# Fitting a minibinder to the loops and aromatic patch of a NadR/Ttd14 AAA domain

A protein surface that mixes greasy side chains with exposed loop backbone poses two chemical problems at once. A binder must cover the nonpolar groups, yet supply hydrogen bonds to any polar atoms it cuts off from water. The site on this target, a NadR/Ttd14 AAA domain-containing protein from Moraxella, is such a surface.

Target sequence: MPIKKILLIGAECTGKSTLVHALADKYNTTYTSEYLRTYLEQKPKNHICTFDDLTPIAQGQMDSEKHAIATANHYCFIDTSLLLLHIYSQHYFNKTPDIILDNLNGRYDLILVTDDIGIRWIDDGMRDLPNGRKQMRQIIIKELENRQLNYHAISGNLDDRIKQVGELLKTL

Starting minibinder, 68 residues: EGSAEEVVARLRRKLRDASDDEQVEILQALFFQFGRPRGVELFRRSSDAAVNARFDGALELYERVVAR

In silico complex, binder last:
Amino acid sequence: MPIKKILLIGAECTGKSTLVHALADKYNTTYTSEYLRTYLEQKPKNHICTFDDLTPIAQGQMDSEKHAIATANHYCFIDTSLLLLHIYSQHYFNKTPDIILDNLNGRYDLILVTDDIGIRWIDDGMRDLPNGRKQMRQIIIKELENRQLNYHAISGNLDDRIKQVGELLKTL
Amino acid sequence: EGSAEEVVARLRRKLRDASDDEQVEILQALFFQFGRPRGVELFRRSSDAAVNARFDGALELYERVVAR
């Protein structure tokens, strides 16, 4: 059977990586991390992230997703997609690198939108404070709706989110 | 918090002599890195009035570019 691809998309610091890891453990399968974070962790702490960083980030995201899907067991849990990178690029830079535009045709069996309800913000120096996360979430939802993509909101603590995802997985 | 202040300090230095295009790029980087509300808050932590006036001018320029 084809691998079911489960996308988690949302503003930074909304618990995507913790949820993705927990789901992969629960279902004995693979996941991707947000490659943007992996890429920036390889840079000096004072690195200024600019438009030019988005091309290598996008390539790394695609390579990571391909690898995780190839070794998955029925489900694959994907943190962040090129769609989110496109949203960031348009929002902050008013343009998007060609590598992202050329590869936006990814298909996901389930799209899950996270929020920060029940999540304590931790400042790691990479992304938005809590007051900016609501704005970014609204931008993400608007883009999903403009593309006529069905999605499901996920909220609450980790156990709540795992249960919500479990119920949604039954519909696949 | 310490790495955020280091990034912002670098951006303030870059802003001092930035061309119009460079000013827009600096604000784009600031807002991409931190989001707009936090980016503005972090940048304005400087007590240097000239730095803050320079930022205000850059922000007006940025708004004209984005509003197109």

All structures and binding outcomes here come from computation, not experiment.

Initially, binder helix 1 lies along target loop residues K45, N46 and I48. Helix 2 meets the target's C49, L54, R127 and aromatic pair Y92 and F93, while helix 3 reaches target L129. Each design applies one or two swaps to the template, meaning the best design so far. Swaps always name binder residues.

## R10->F

When R10->F is applied, contact with the target should weaken. Binder R10 lies against target N46 and I48 and donates a hydrogen bond to the N46 backbone. Phenylalanine cannot make that bond, a likely cost, although the variant has no reliable pose to inspect. The template stays.

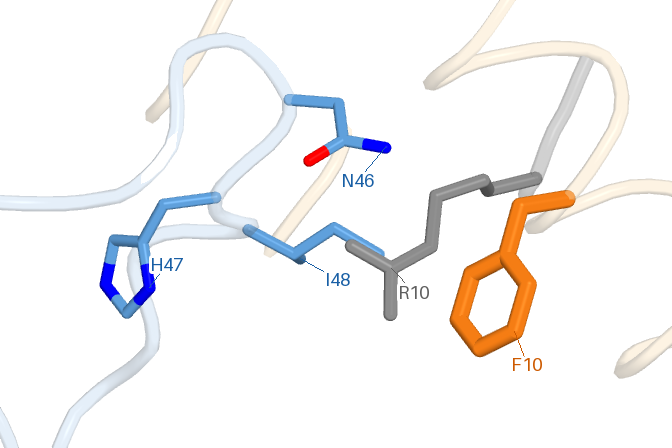
R10->F beside target N46, H47 and I48, with the old side chain gray, the new one orange and target residues blue. In every panel, a dashed line is a polar contact in that particular model; the discussion ignores those that don't recur across predictions.

## Q33->M + V66->Q

Versus the template, Q33->M + V66->Q is probably the weaker binder, and is dropped. Binder Q33 hydrogen-bonds to the target's C49 backbone, whereas V66 has no steady contact. Losing the Q33 amide is the natural suspect, but the swaps come together and the new pose is uncertain.

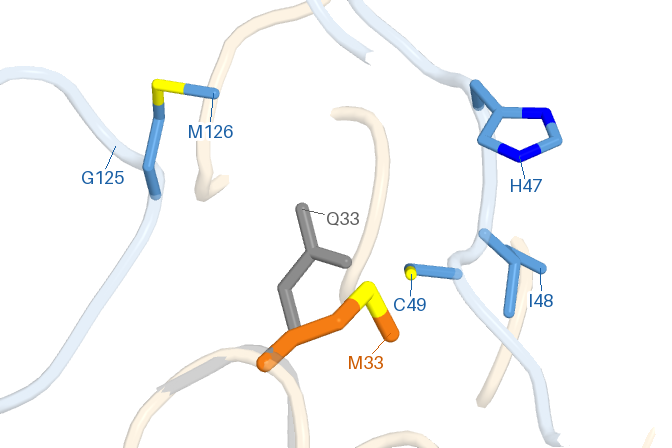
Q33->M overlaid on the template's pose, near target H47, I48 and C49.

## L11->I

As for L11->I, the design is predicted to bind better. Both isomers rest against target I48, but binder V7 now also reaches I48, and binder A29 meets target T50. Branching closer to the backbone may let the helices settle more snugly against this loop. The template takes I11.

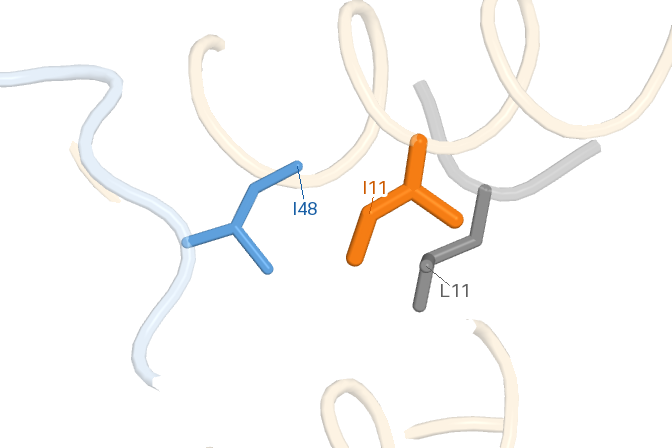
L11->I next to target I48.

## R10->K + Q33->L

R10->K + Q33->L against the template: a large predicted advantage to the template. Binder R10 and Q33 bond to the backbone of target N46 and C49, respectively. Lysine keeps the charge with less reach, and leucine cannot form side-chain hydrogen bonds. Both links may suffer, though no dependable pose confirms it.

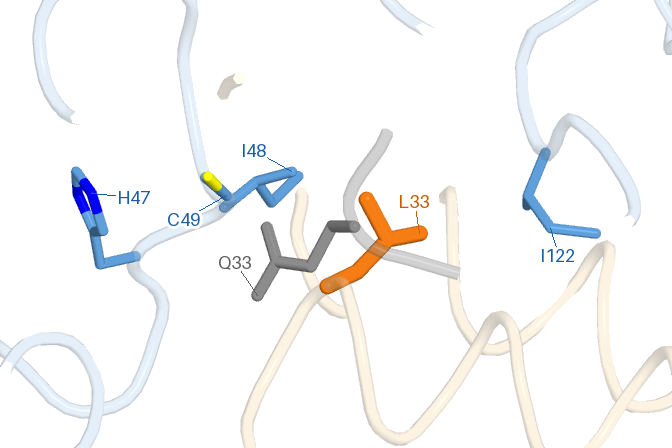
Q33->L near target H47, I48, C49 and I122.

## F32->I

In the modelled complex, F32->I binds far less favorably than the template, and is discarded. Binder F32 bridges target C49, L54, Y92 and F93. The variant's placement is unresolved, but isoleucine is probably too short to span this pocket, and it has no ring to set against the aromatic pair.

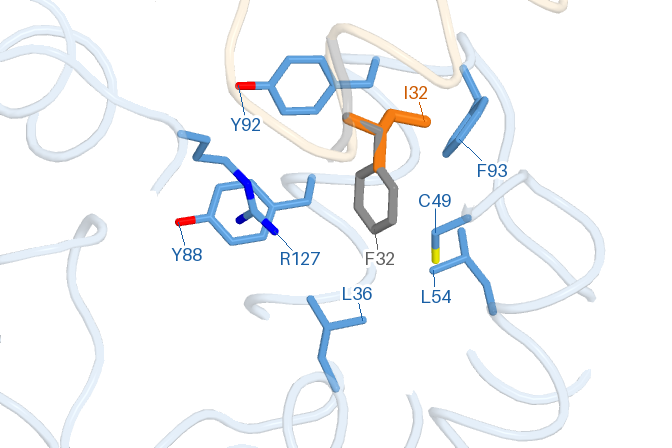
F32->I overlaid on the template's pose, among target residues including C49, L54, Y92 and F93.

## A29->S

With A29->S, binding should strengthen. Alanine touches target T50, while serine instead hydrogen-bonds to the target's C49 backbone. Binder E6 gains contact with target K45, though binder V7 loses target I48. A small hydroxyl seems to suit this spot, satisfying loop backbone with little added bulk. S29 joins the template.

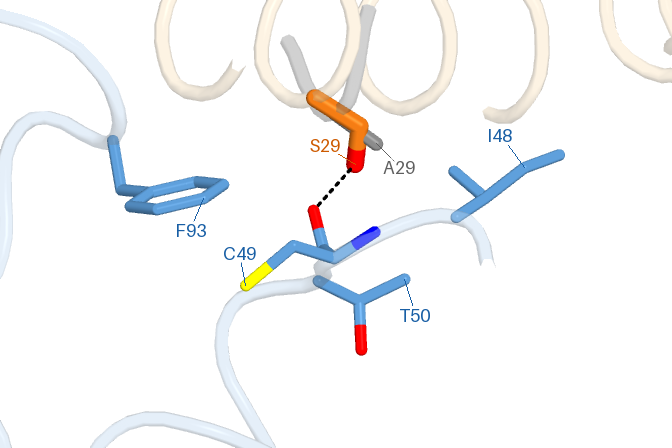
A29->S beside target I48, C49, T50 and F93.

## S3->W + Q33->H

Compared with the template, S3->W + Q33->H is probably much the weaker binder, and neither swap is kept. Binder S3 touches target K45, and binder Q33 now bonds to the backbone of both target H47 and C49. Tryptophan may crowd the loop, or histidine may miss glutamine's bonding geometry. No clear pose emerges to separate these possibilities.

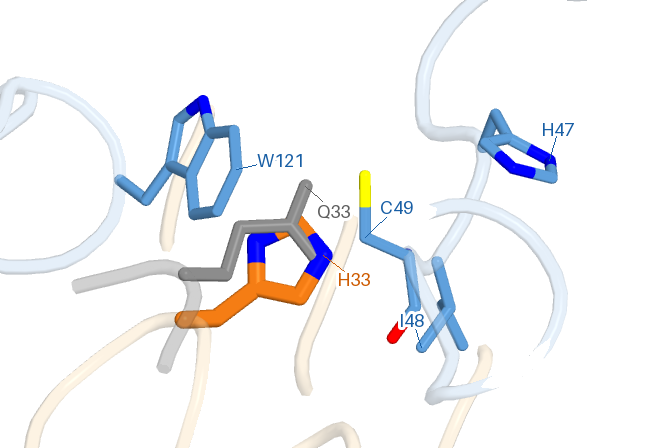
Q33->H near target H47, I48, C49 and W121.

## R38->D

As for R38->D, predicted binding ends up far worse, so arginine stays. Binder R38 lies against target D128 and L129. Aspartate would bring a negative charge toward that of D128, making repulsion a reasonable inference, although the variant cannot be placed reliably.

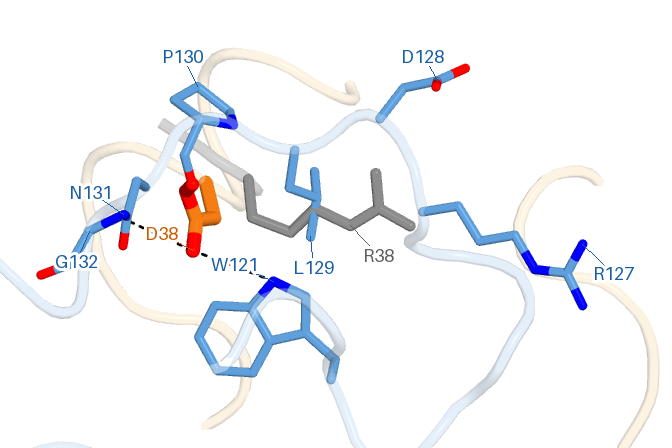
R38->D by the target loop carrying R127, D128 and L129.

## Q28->F + R38->N

Q28->F + R38->N against the template: the computed advantage goes heavily to the template. Binder Q28 contacts target Y92 and F93, and binder R38 contacts target D128 and L129. A ring beside aromatics sounds attractive but needs room, and asparagine shortens the reach to the loop. Without a trustworthy pose, either could be responsible.

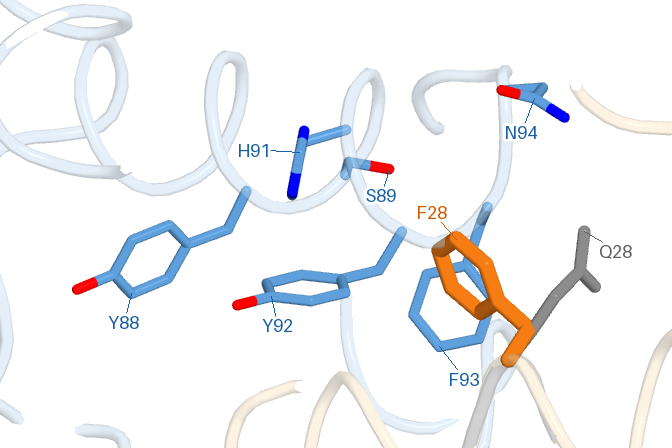
Q28->F overlaid on the template's pose, near target Y92, F93 and N94.

## E1->N + F34->D

When modelled with the target, E1->N + F34->D binds much less favorably, leaving the template unchanged. Binder E1 only grazes target M126, as binder F34 does target D128, so lost contacts explain little. Aspartate might repel D128 or unsettle the binder's own packing, but the new arrangement is uncertain.

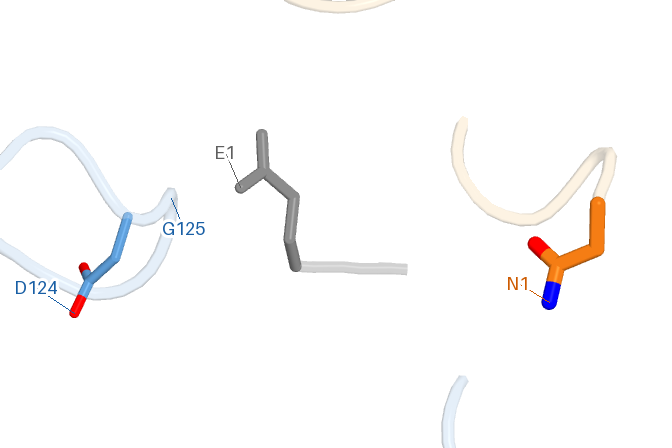
E1->N overlaid on the template's pose, near target D124 and G125.

## I11->L + R38->S

Applying I11->L + R38->S should weaken binding sharply, and the pair is set aside. The first swap restores the less favored isomer beside target I48. The second removes the long side chain lying against target D128 and L129. The variant has no well-defined pose, and the size of the loss cannot be assigned to either swap.

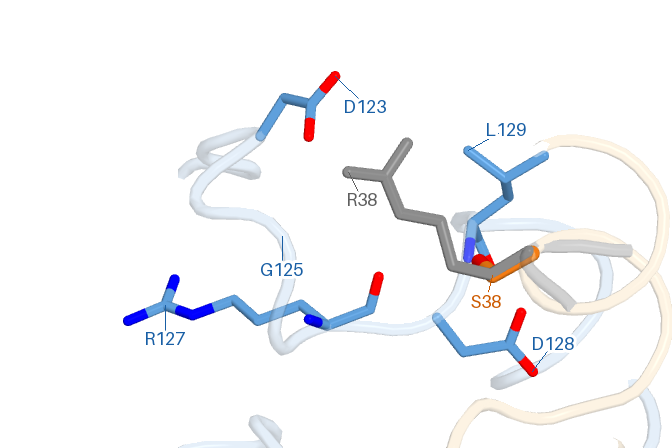
R38->S overlaid on the template's pose, near target R127, D128 and L129.

## R13->E + V66->K

Versus the template, R13->E + V66->K is probably the stronger binder. Neither old residue touches the target steadily, nor does the new E13. K66, however, reaches from binder helix 4 to hydrogen-bond with the target's H91 backbone, and binder V7 regains target I48. The new bond is a plausible cause, though E13 could help indirectly. Both swaps are carried forward.

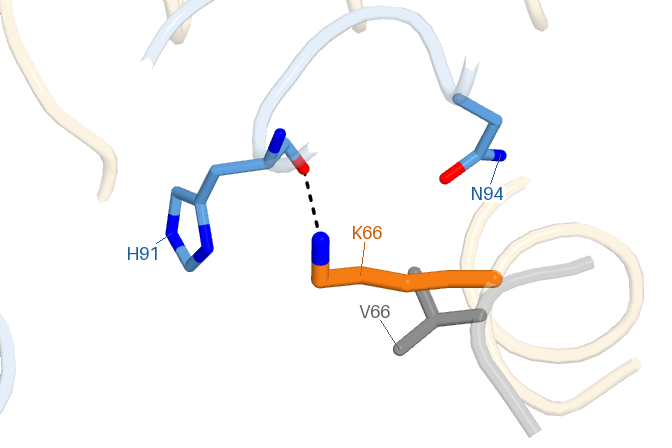
V66->K beside target H91 and N94.

## G35->W

As for G35->W, the design is expected to bind far worse, and glycine stays. G35 sits in a binder loop, just brushing target Y92 and R127. Glycine allows tight turns and close approach, so tryptophan may strain the loop or collide with the target. No settled pose shows which.

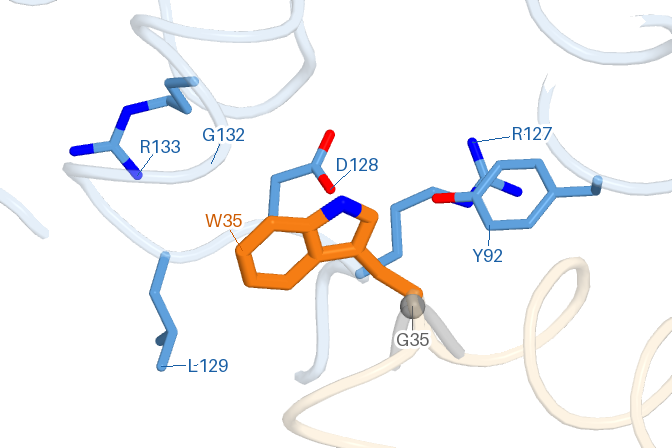
G35->W overlaid on the template's pose, near target Y92, R127 and D128.

## R38->A

R38->A against the template: a predicted tie, so the template stands. By now binder R38 rests on target G125, and alanine only skims target R127. Arginine thus looks dispensable here, suggesting that aspartate's earlier penalty comes from what it introduces. The template has changed since that design, however, so the comparison is imperfect.

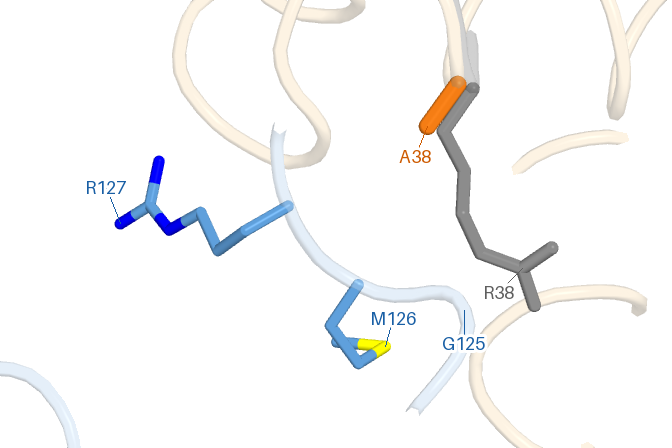
R38->A beside target G125, M126 and R127.

## I11->E + Q28->F

In the computed complex, I11->E + Q28->F binds far less favorably and is not kept. Binder I11 covers target I48, a poor partner for a charged glutamate, while binder Q28 touches target F93. The new pose is unreliable. Both designs containing F28 fare badly, but neither tests it alone.

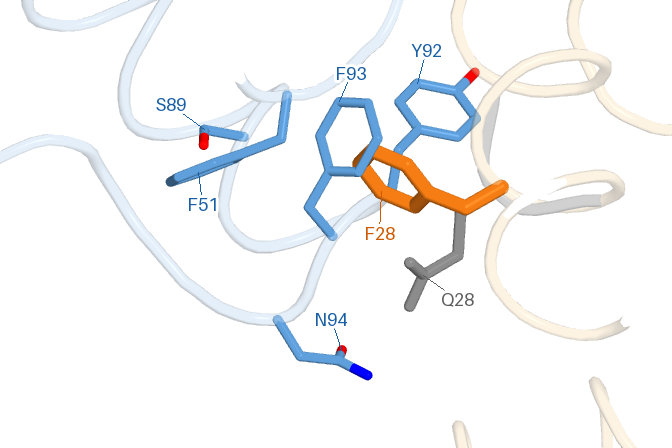
Q28->F overlaid on the template's pose, near target F51, Y92 and F93.

## I26->L + P37->L

When I26->L + P37->L is applied, contact with the target should strengthen. Binder position 26 goes from no steady contact to a glancing one with target I48, and L37 rests on target L129 just as proline does. These small differences hardly explain the gain. Leucine favors helices more than either old residue, which may help. Both swaps enter the template.

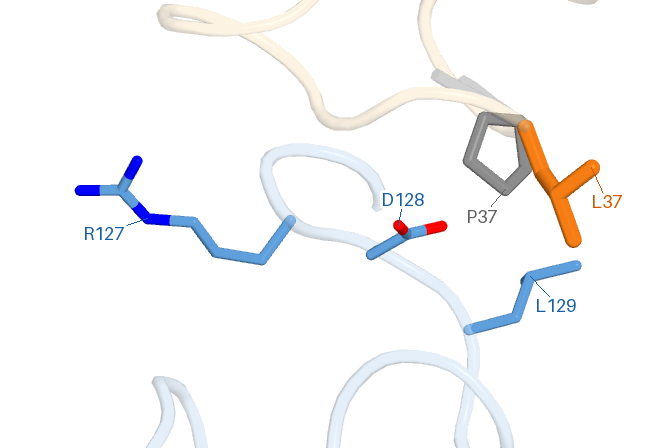
P37->L beside target R127, D128 and L129.

## The resulting binder

The best design carries L11->I + R13->E + I26->L + A29->S + P37->L + V66->K. It is predicted to bind far better than the start, with a confidently modelled interface.

Final sequence: EGSAEEVVARIREKLRDASDDEQVELLQSLFFQFGRLRGVELFRRSSDAAVNARFDGALELYERVKAR

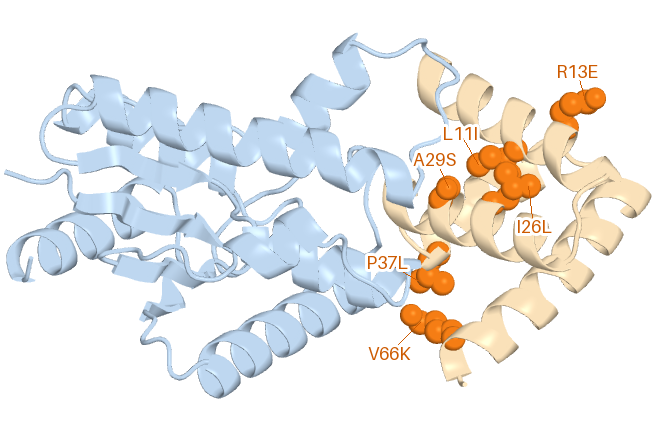
The final complex, with the target pale blue, the binder pale orange and side chains that differ from the start as orange spheres.

## What this target wants

The predictions favor a nonpolar center. Binder F32 supplies an aromatic ring among target L36, C49, L54, Y92 and F93, flanked by binder Q28 and F31. Binder V7 and I11 cover target I48, with isoleucine preferred to leucine at position 11, and binder L37 meets target L129.

Around that center, they favor polar side chains that reach target backbone: binder R10 to N46, S29 and Q33 to C49, and K66 to H91. Single swaps support R10 and S29, while the evidence for Q33, K66 and L37 comes from pairs.

The predictions argue against trading away those hydrogen bonds, shrinking binder F32 to isoleucine, adding bulk at binder G35, or putting aspartate at binder position 38, where alanine is tolerated. More tentatively, they disfavor negative charge at binder positions 11 and 34 and phenylalanine at position 28.